The surface this binder covers on its target, a glutaredoxin from Betaproteobacteria, is a patch of loops and short stretches of helix. On one side lie a tyrosine, a cysteine and a histidine; on the other, several acidic residues and a proline, with an arginine nearby.

Target sequence: MAESSRARPRFTVYSRAYCHLCDDMLEALEALRGEAGFDFEAVDVDADPVLESRFGEFVPVLMHGERELARGRLDSSLVRAYLRDFG

Starting design, a 90-residue minibinder: NNMTEEDRRVLEEIRRQVLRLVREEDDIEEIKYGIADIVNRLGDRVYRGSPRANGWWLAKARVVAILEENDGPELPELVFRAVEDFMRSQ

A model of the two together, with the target as the first chain:
């Protein structure tokens, strides 16, 4: 049988400097990473005008690929449910 | 002289909210967070999605650089000047 190990999903958090909601989401994700199987990276929307145009009004925005999982505040139950169904 | 009536109203509101923030908040880091929020919210309502959007994006980046480099009492005026420079740059 083929090896059944799956790579951890990697999320993207669109954020910006001097943003309390962004800081809060990143802190919540860091805490959740210790108990759930995912990684994440923060991306500064102000470094790219395309990203700023798309996400800047709504930061922070949590994405997995093209799927938006959350914006503004993180609900850890929602992320855990997503990971349970992530196939 | 190159500022529109709309530019003037936006800058006046930014000035009012920032000066209130500085009077009411003692923590320089919270002041910086508040300035960024005020500038972004008030400018985005007018300039995001307009022909001036790229210039506005650059102005916001310049404000962040000012916040990173300055902790003194001159900080509000440096921010106001950056926003005004954008408005006058037509």
């Amino acid at each position: 049988m083929a090896e059944s190990s799956r790579a951890r999903p990697r999320f993207t958090v669109y954020s910006r400097a001097y943003c309390h909601l962004c800081d809060d989401m990143l802190e919540a994700l860091e805490a959740l990473r210790g108990e759930a199987g995912f990684d994440f990276e923060a991306v500064d929307v102000d470094a790219d005008p395309v990203l700023e145009s798309r996400f800047g009004e709504f930061v922070p925005v949590l994405m997995h690929g093209e799927r938006e999982l959350a914006r503004g505040r993180l609900d850890s139950s929602l992320v855990r449910a997503y990971l349970r169904d992530f196939g | 002289n190159n500022m529109t009536e709309e530019d003037r109203r936006v800058l006046e509101e930014i000035r009012r909210q920032v000066l209130r923030l500085v009077r009411e908040e003692d923590d320089i880091e919270e002041i910086k967070y508040g300035i960024a929020d005020i500038v972004n919210r008030l400018g985005d309502r007018v300039y995001r999605g307009s022909p001036r959007a790229n210039g506005w994006w650059l102005a916001k980046a310049r404000v962040v650089a000012i916040l990173e480099e300055n902790d003194g009492p001159e900080l509000p005026e440096l921010v106001f000047r950056a926003v005004e420079d954008f408005m006058r740059s037509q």

Every structure and outcome described here is computed rather than measured, so all statements about binding are predictions.

The binder meets this surface with its second and third helices and the loop between them. Its K32, Y33, V64, L67 and E68 surround target Y18, while its R48, W57 and K60 face the region around target E52. Each mutant adds one substitution to the best design so far and is compared with that design.

## Mutant 1: R48K

R48K, in the binder's loop, underperforms the starting design in silico by a wide margin. The arginine forms a salt bridge with target E52, hydrogen-bonds to its backbone and rests against E57. With lysine, the complex cannot be modelled reliably. Since the charge is unchanged, the longer reach and multiple hydrogen-bond donors of arginine probably matter.

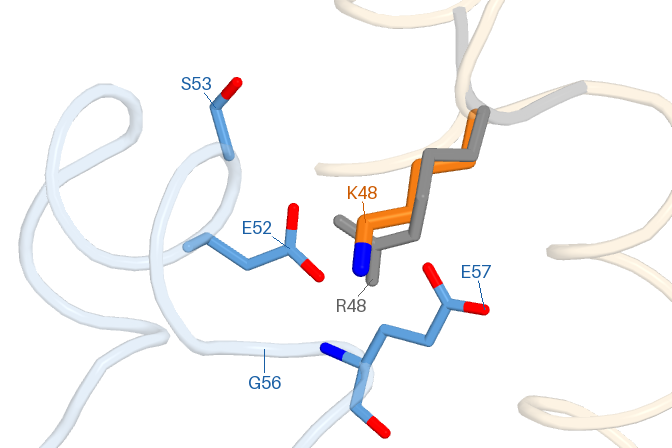
R48K overlaid on the earlier pose near target E52, S53, G56 and E57, with the old side chain gray, the new one orange and target residues blue. Here and below, any dashes link polar atoms that lie close in one sampled model; a bond that most other predictions lack is treated as absent in the text.

## Mutant 2: K32M

K32M, in the second helix, also underperforms heavily. The lysine lies against target Y18, whereas the mutant finds no dependable placement on the target. Methionine offers a similarly long chain, so the missing charge may be responsible, although the contacts do not show why.

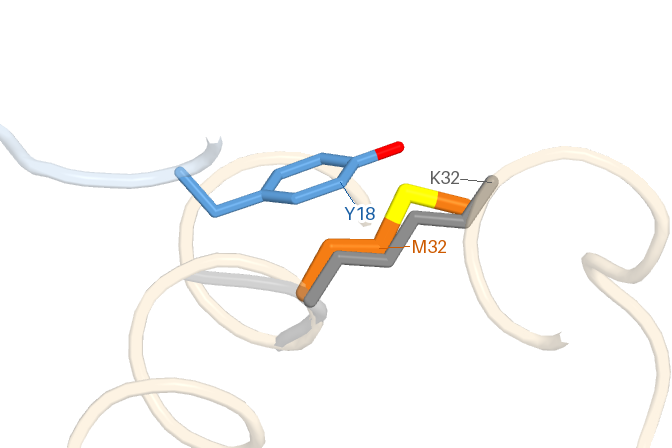
K32M overlaid on the earlier pose beside target Y18.

## Mutant 3: Y33K

With Y33K, the design severely underperforms in silico. This second-helix tyrosine spans target Y18, C19 and H20 and hydrogen-bonds to D23. Lysine could in principle pair with D23, but the binding arrangement becomes uncertain, suggesting that the broad ring is needed.

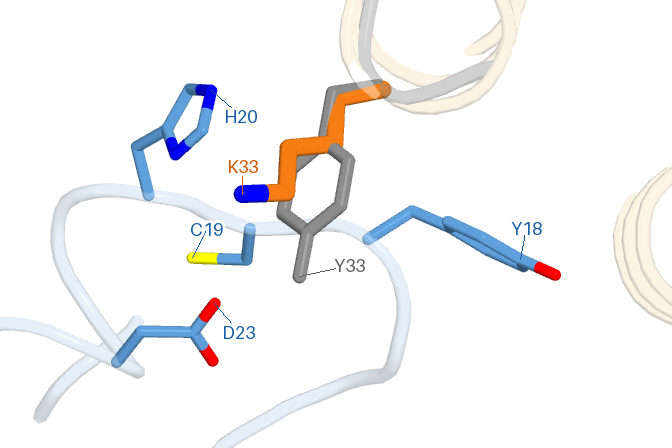
Y33K overlaid on the earlier pose among target Y18, C19, H20 and D23.

## Mutant 4: Y33I

Y33I underperforms badly too, and yields no trustworthy complex. Isoleucine is hydrophobic but short and branched, with no hydroxyl to offer target D23. Together, the substitutions at this position suggest a need for tyrosine's flat face, its polar tip or both.

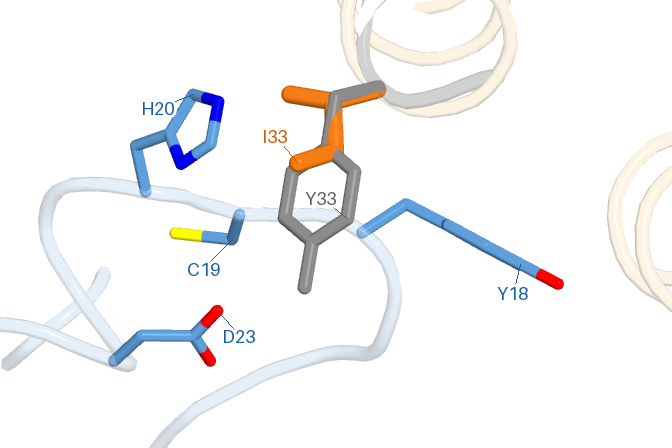
Y33I overlaid on the earlier pose among target Y18, C19, H20 and D23.

## Mutant 5: R48F

R48F underperforms the starting design, plainly though not drastically. Phenylalanine touches target S53, and binder Y33 settles against D23, but the arginine's interactions with E52 and E57 disappear. As with lysine, losing the guanidinium group seems costly, so the starting design remains the best design so far.

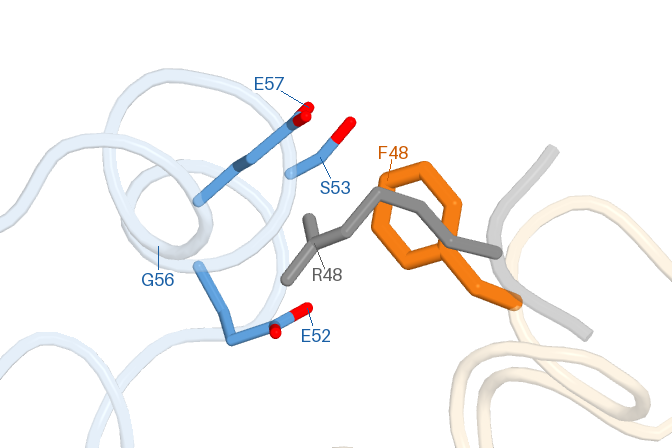
R48F with target E52, S53, G56 and E57.

## Mutant 6: K60R

K60R, in the third helix, outperforms the starting design in silico. The lysine forms a salt bridge with target E52. Arginine keeps it, lies against that residue and also pairs with D46. Both side chains sit near the like charge of target R16, so the gain probably comes from spanning the neighbouring carboxylates. K60R is carried forward.

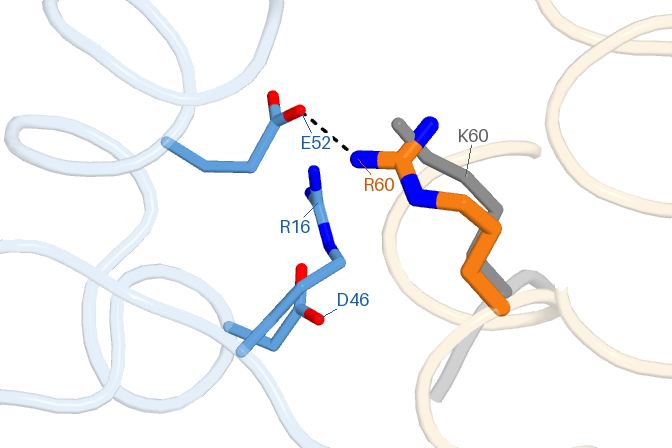
K60R with target R16, D46 and E52.

## Mutant 7: W57R

Adding W57R gives a mutant that outperforms the best design so far by a large margin. The third-helix tryptophan hydrogen-bonds to the backbone of target D46 and contacts D46, P49 and E52. Arginine preserves all this and reaches D48, while binder A36 now meets target Y18 and binder V64 meets A17. A flexible, positive side chain likely suits this acidic patch and lets the binder seat more closely. W57R is kept.

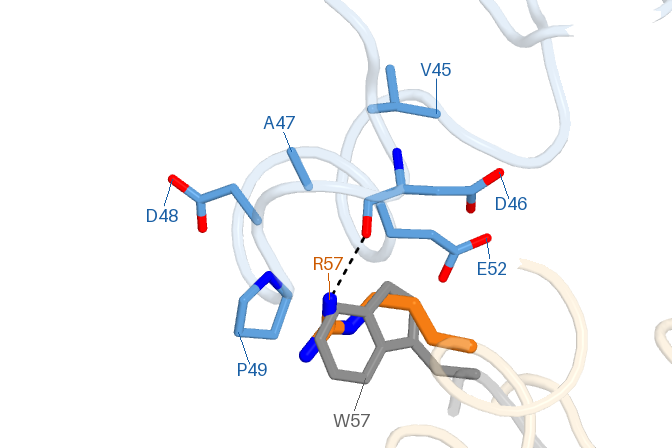
W57R with target V45, D46, A47, D48, P49 and E52.

## Mutant 8: L67V

L67V, further along the third helix, underperforms sharply. Valine still touches target Y18, as leucine does, but binder A36 parts from Y18 and binder R57 from D48. The shorter, branched side chain may shift how the binder sits, with effects across the interface.

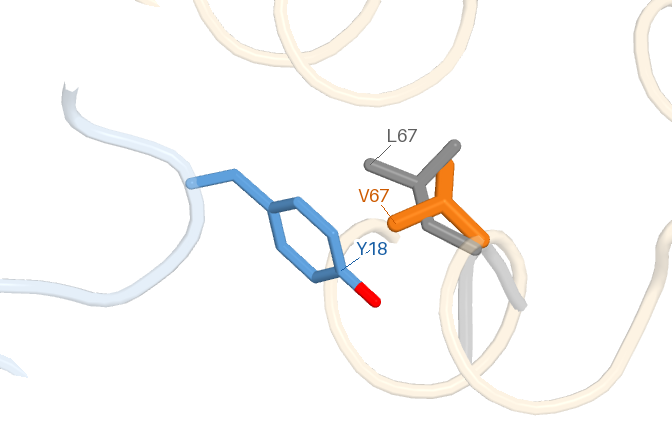
L67V beside target Y18.

## Mutant 9: R57M

In silico, R57M underperforms the best design so far. Methionine covers the same target residues as arginine (D46, D48, P49 and E52) but loses the hydrogen bond to the D46 backbone. A long, flexible chain apparently supplies the fit, while the charged, hydrogen-bonding tip adds something more.

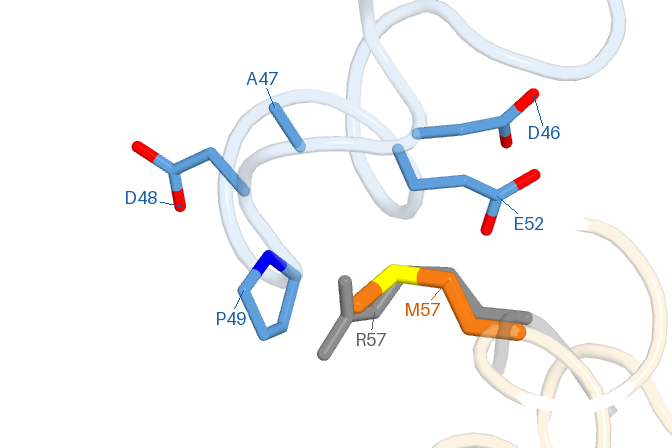
R57M with target D46, A47, D48, P49 and E52.

## Mutant 10: A36G

The small change A36G, in the second helix, underperforms by a large margin. Alanine's methyl group rests against target Y18, whereas glycine makes no lasting contact, and binder R57 also loses touch with D48. Glycine likely leaves a gap beside the ring and may loosen the helix.

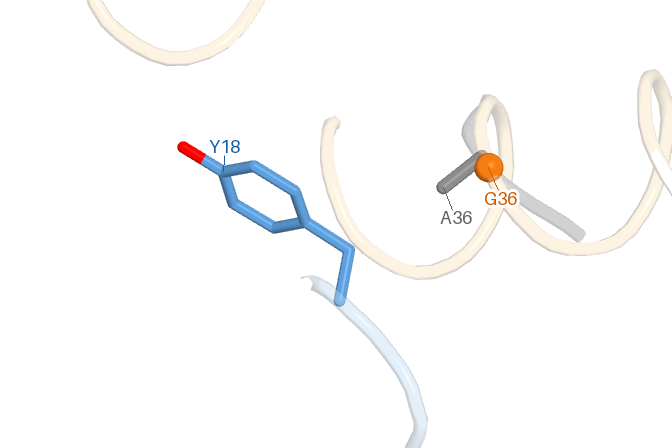
A36G beside target Y18.

## Mutant 11: A61R

A61R outperforms the best design so far in silico. The third-helix alanine has no consistent partner on the target, while arginine reaches D46 and A47. No salt bridge is predicted, so the benefit may come from added contact and a general attraction to the acidic surface. A61R joins K60R and W57R.

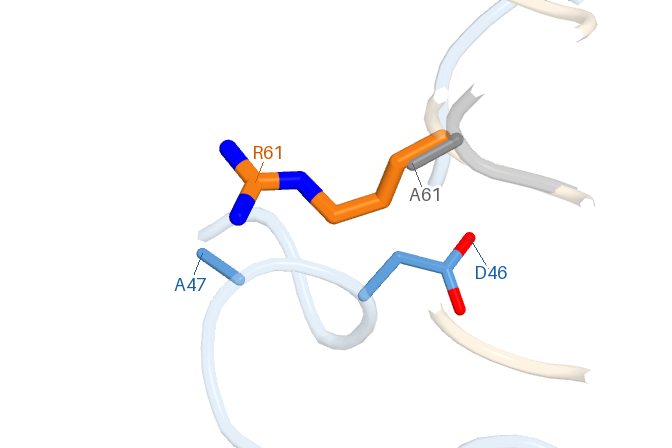
A61R with target D46 and A47.

## Mutant 12: R57Y

R57Y strongly underperforms. Tyrosine retains the hydrogen bond to the target D46 backbone and the contacts with D46, P49 and E52, but not with D48. Binder R61 also loses target A47, and binder V64 loses A17. Like the original tryptophan, a rigid, neutral ring seems to seat the binder less well, even with the hydrogen bond intact.

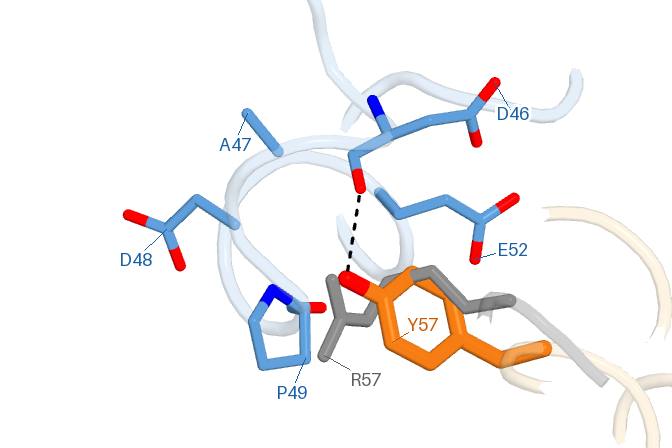
R57Y with target D46, A47, D48, P49 and E52.

## Mutant 13: R61I

With R61I, the design underperforms markedly in silico. Arginine lies along target D46 and A47, but with isoleucine the placement of the binder is unresolved. Lost contact alone is an unlikely explanation, since alanine is tolerated here. A branched, hydrophobic side chain may fit poorly in this helix next to an acidic surface.

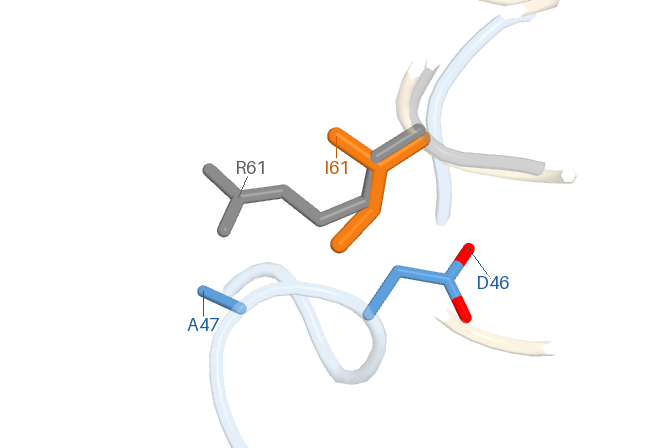
R61I overlaid on the earlier pose near target D46 and A47.

## Mutant 14: E30L

E30L, in the second helix, performs on a par with the best design so far. Glutamate hydrogen-bonds to target H20, which leucine only grazes. That bond appears to contribute little, perhaps because water competes for it. The substitution is not kept.

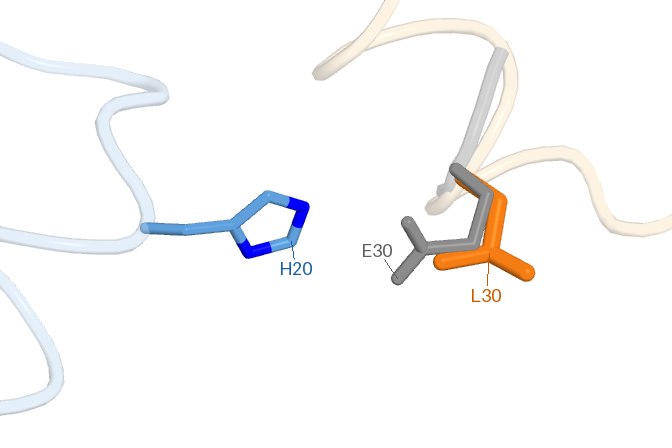
E30L beside target H20.

## Mutant 15: N54E

N54E makes no appreciable difference in silico. In the third helix, asparagine and glutamate alike just brush target P49. The position is probably too peripheral for the added negative charge to matter, and N54 stays.

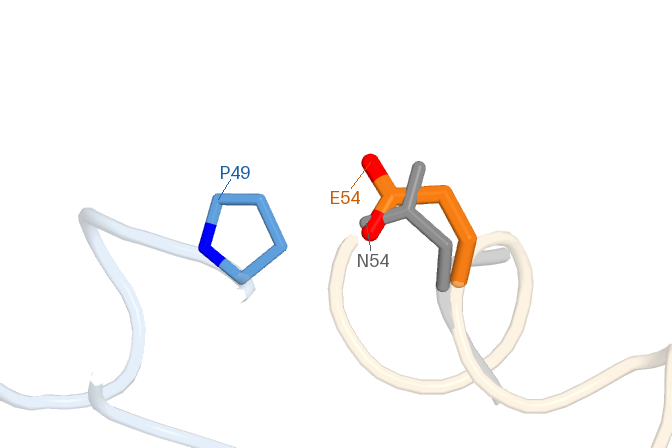
N54E beside target P49.

## Mutant 16: R60E

R60E underperforms dramatically. Arginine forms salt bridges with target D46 and E52 and lies against both, as well as R16. Glutamate loses these interactions and puts a negative charge beside the same carboxylates. Their repulsion likely outweighs any relief from removing a positive charge near R16.

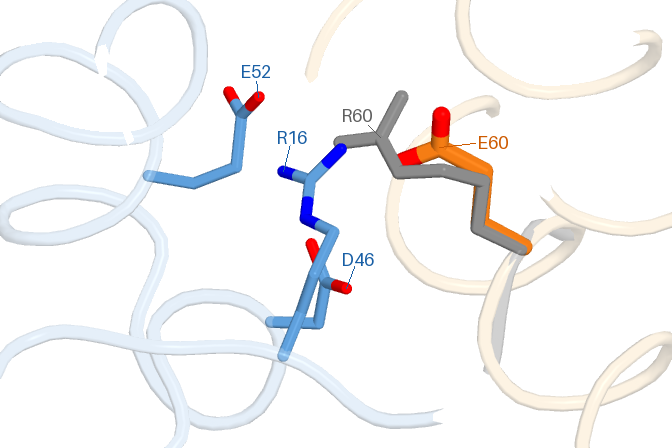
R60E with target R16, D46 and E52.

## Mutant 17: V46R

V46R, in the binder's second helix, performs about as well as the best design so far. Neither valine nor arginine engages the target consistently, which suggests that extra positive charge helps only where it can reach the surface. V46 is retained.

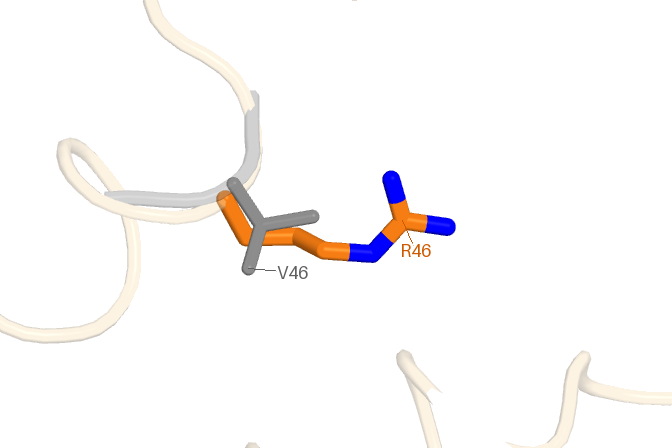
V46R, with no target residue close enough to be drawn.

## The resulting design

The best design overall is W57R+K60R+A61R, which far outperforms the starting design in silico and has a confidently predicted interface.

Final sequence: NNMTEEDRRVLEEIRRQVLRLVREEDDIEEIKYGIADIVNRLGDRVYRGSPRANGWRLARRRVVAILEENDGPELPELVFRAVEDFMRSQ

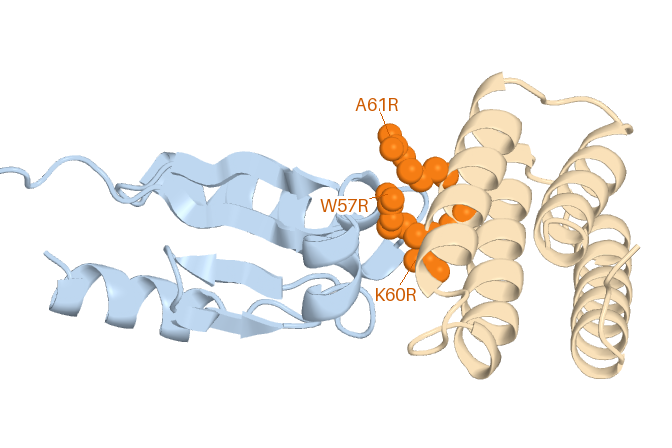
The final complex, with the target pale blue, the binder pale orange and side chains that differ from the start as orange spheres.

## What this target wants

At the acidic patch formed by target D46, D48 and E52, the predictions favor arginines within reach of the surface. Binder R48 pairs with E52, R60 bridges D46 and E52, R57 hydrogen-bonds to the D46 backbone while stretching across to D48 and P49, and R61 covers D46 and A47. Lysine is a poorer choice at both 48 and 60, despite its charge.

Around target Y18, the predictions favor a close fit from binder K32, Y33, A36 and L67, with V64 and E68 also in contact but untested. Position 33 does best with tyrosine, which covers Y18, C19 and H20 and hydrogen-bonds to D23. Position 32 prefers lysine to methionine, 36 benefits from its methyl group, and 67 from the reach of leucine.

The models argue against shrinking the side chains beside target Y18, and against an acid at binder position 60, neutral replacements at 48 and 57, or isoleucine at 61. Binder positions 30, 46 and 54 each tolerate the substitution tried, with no predicted gain.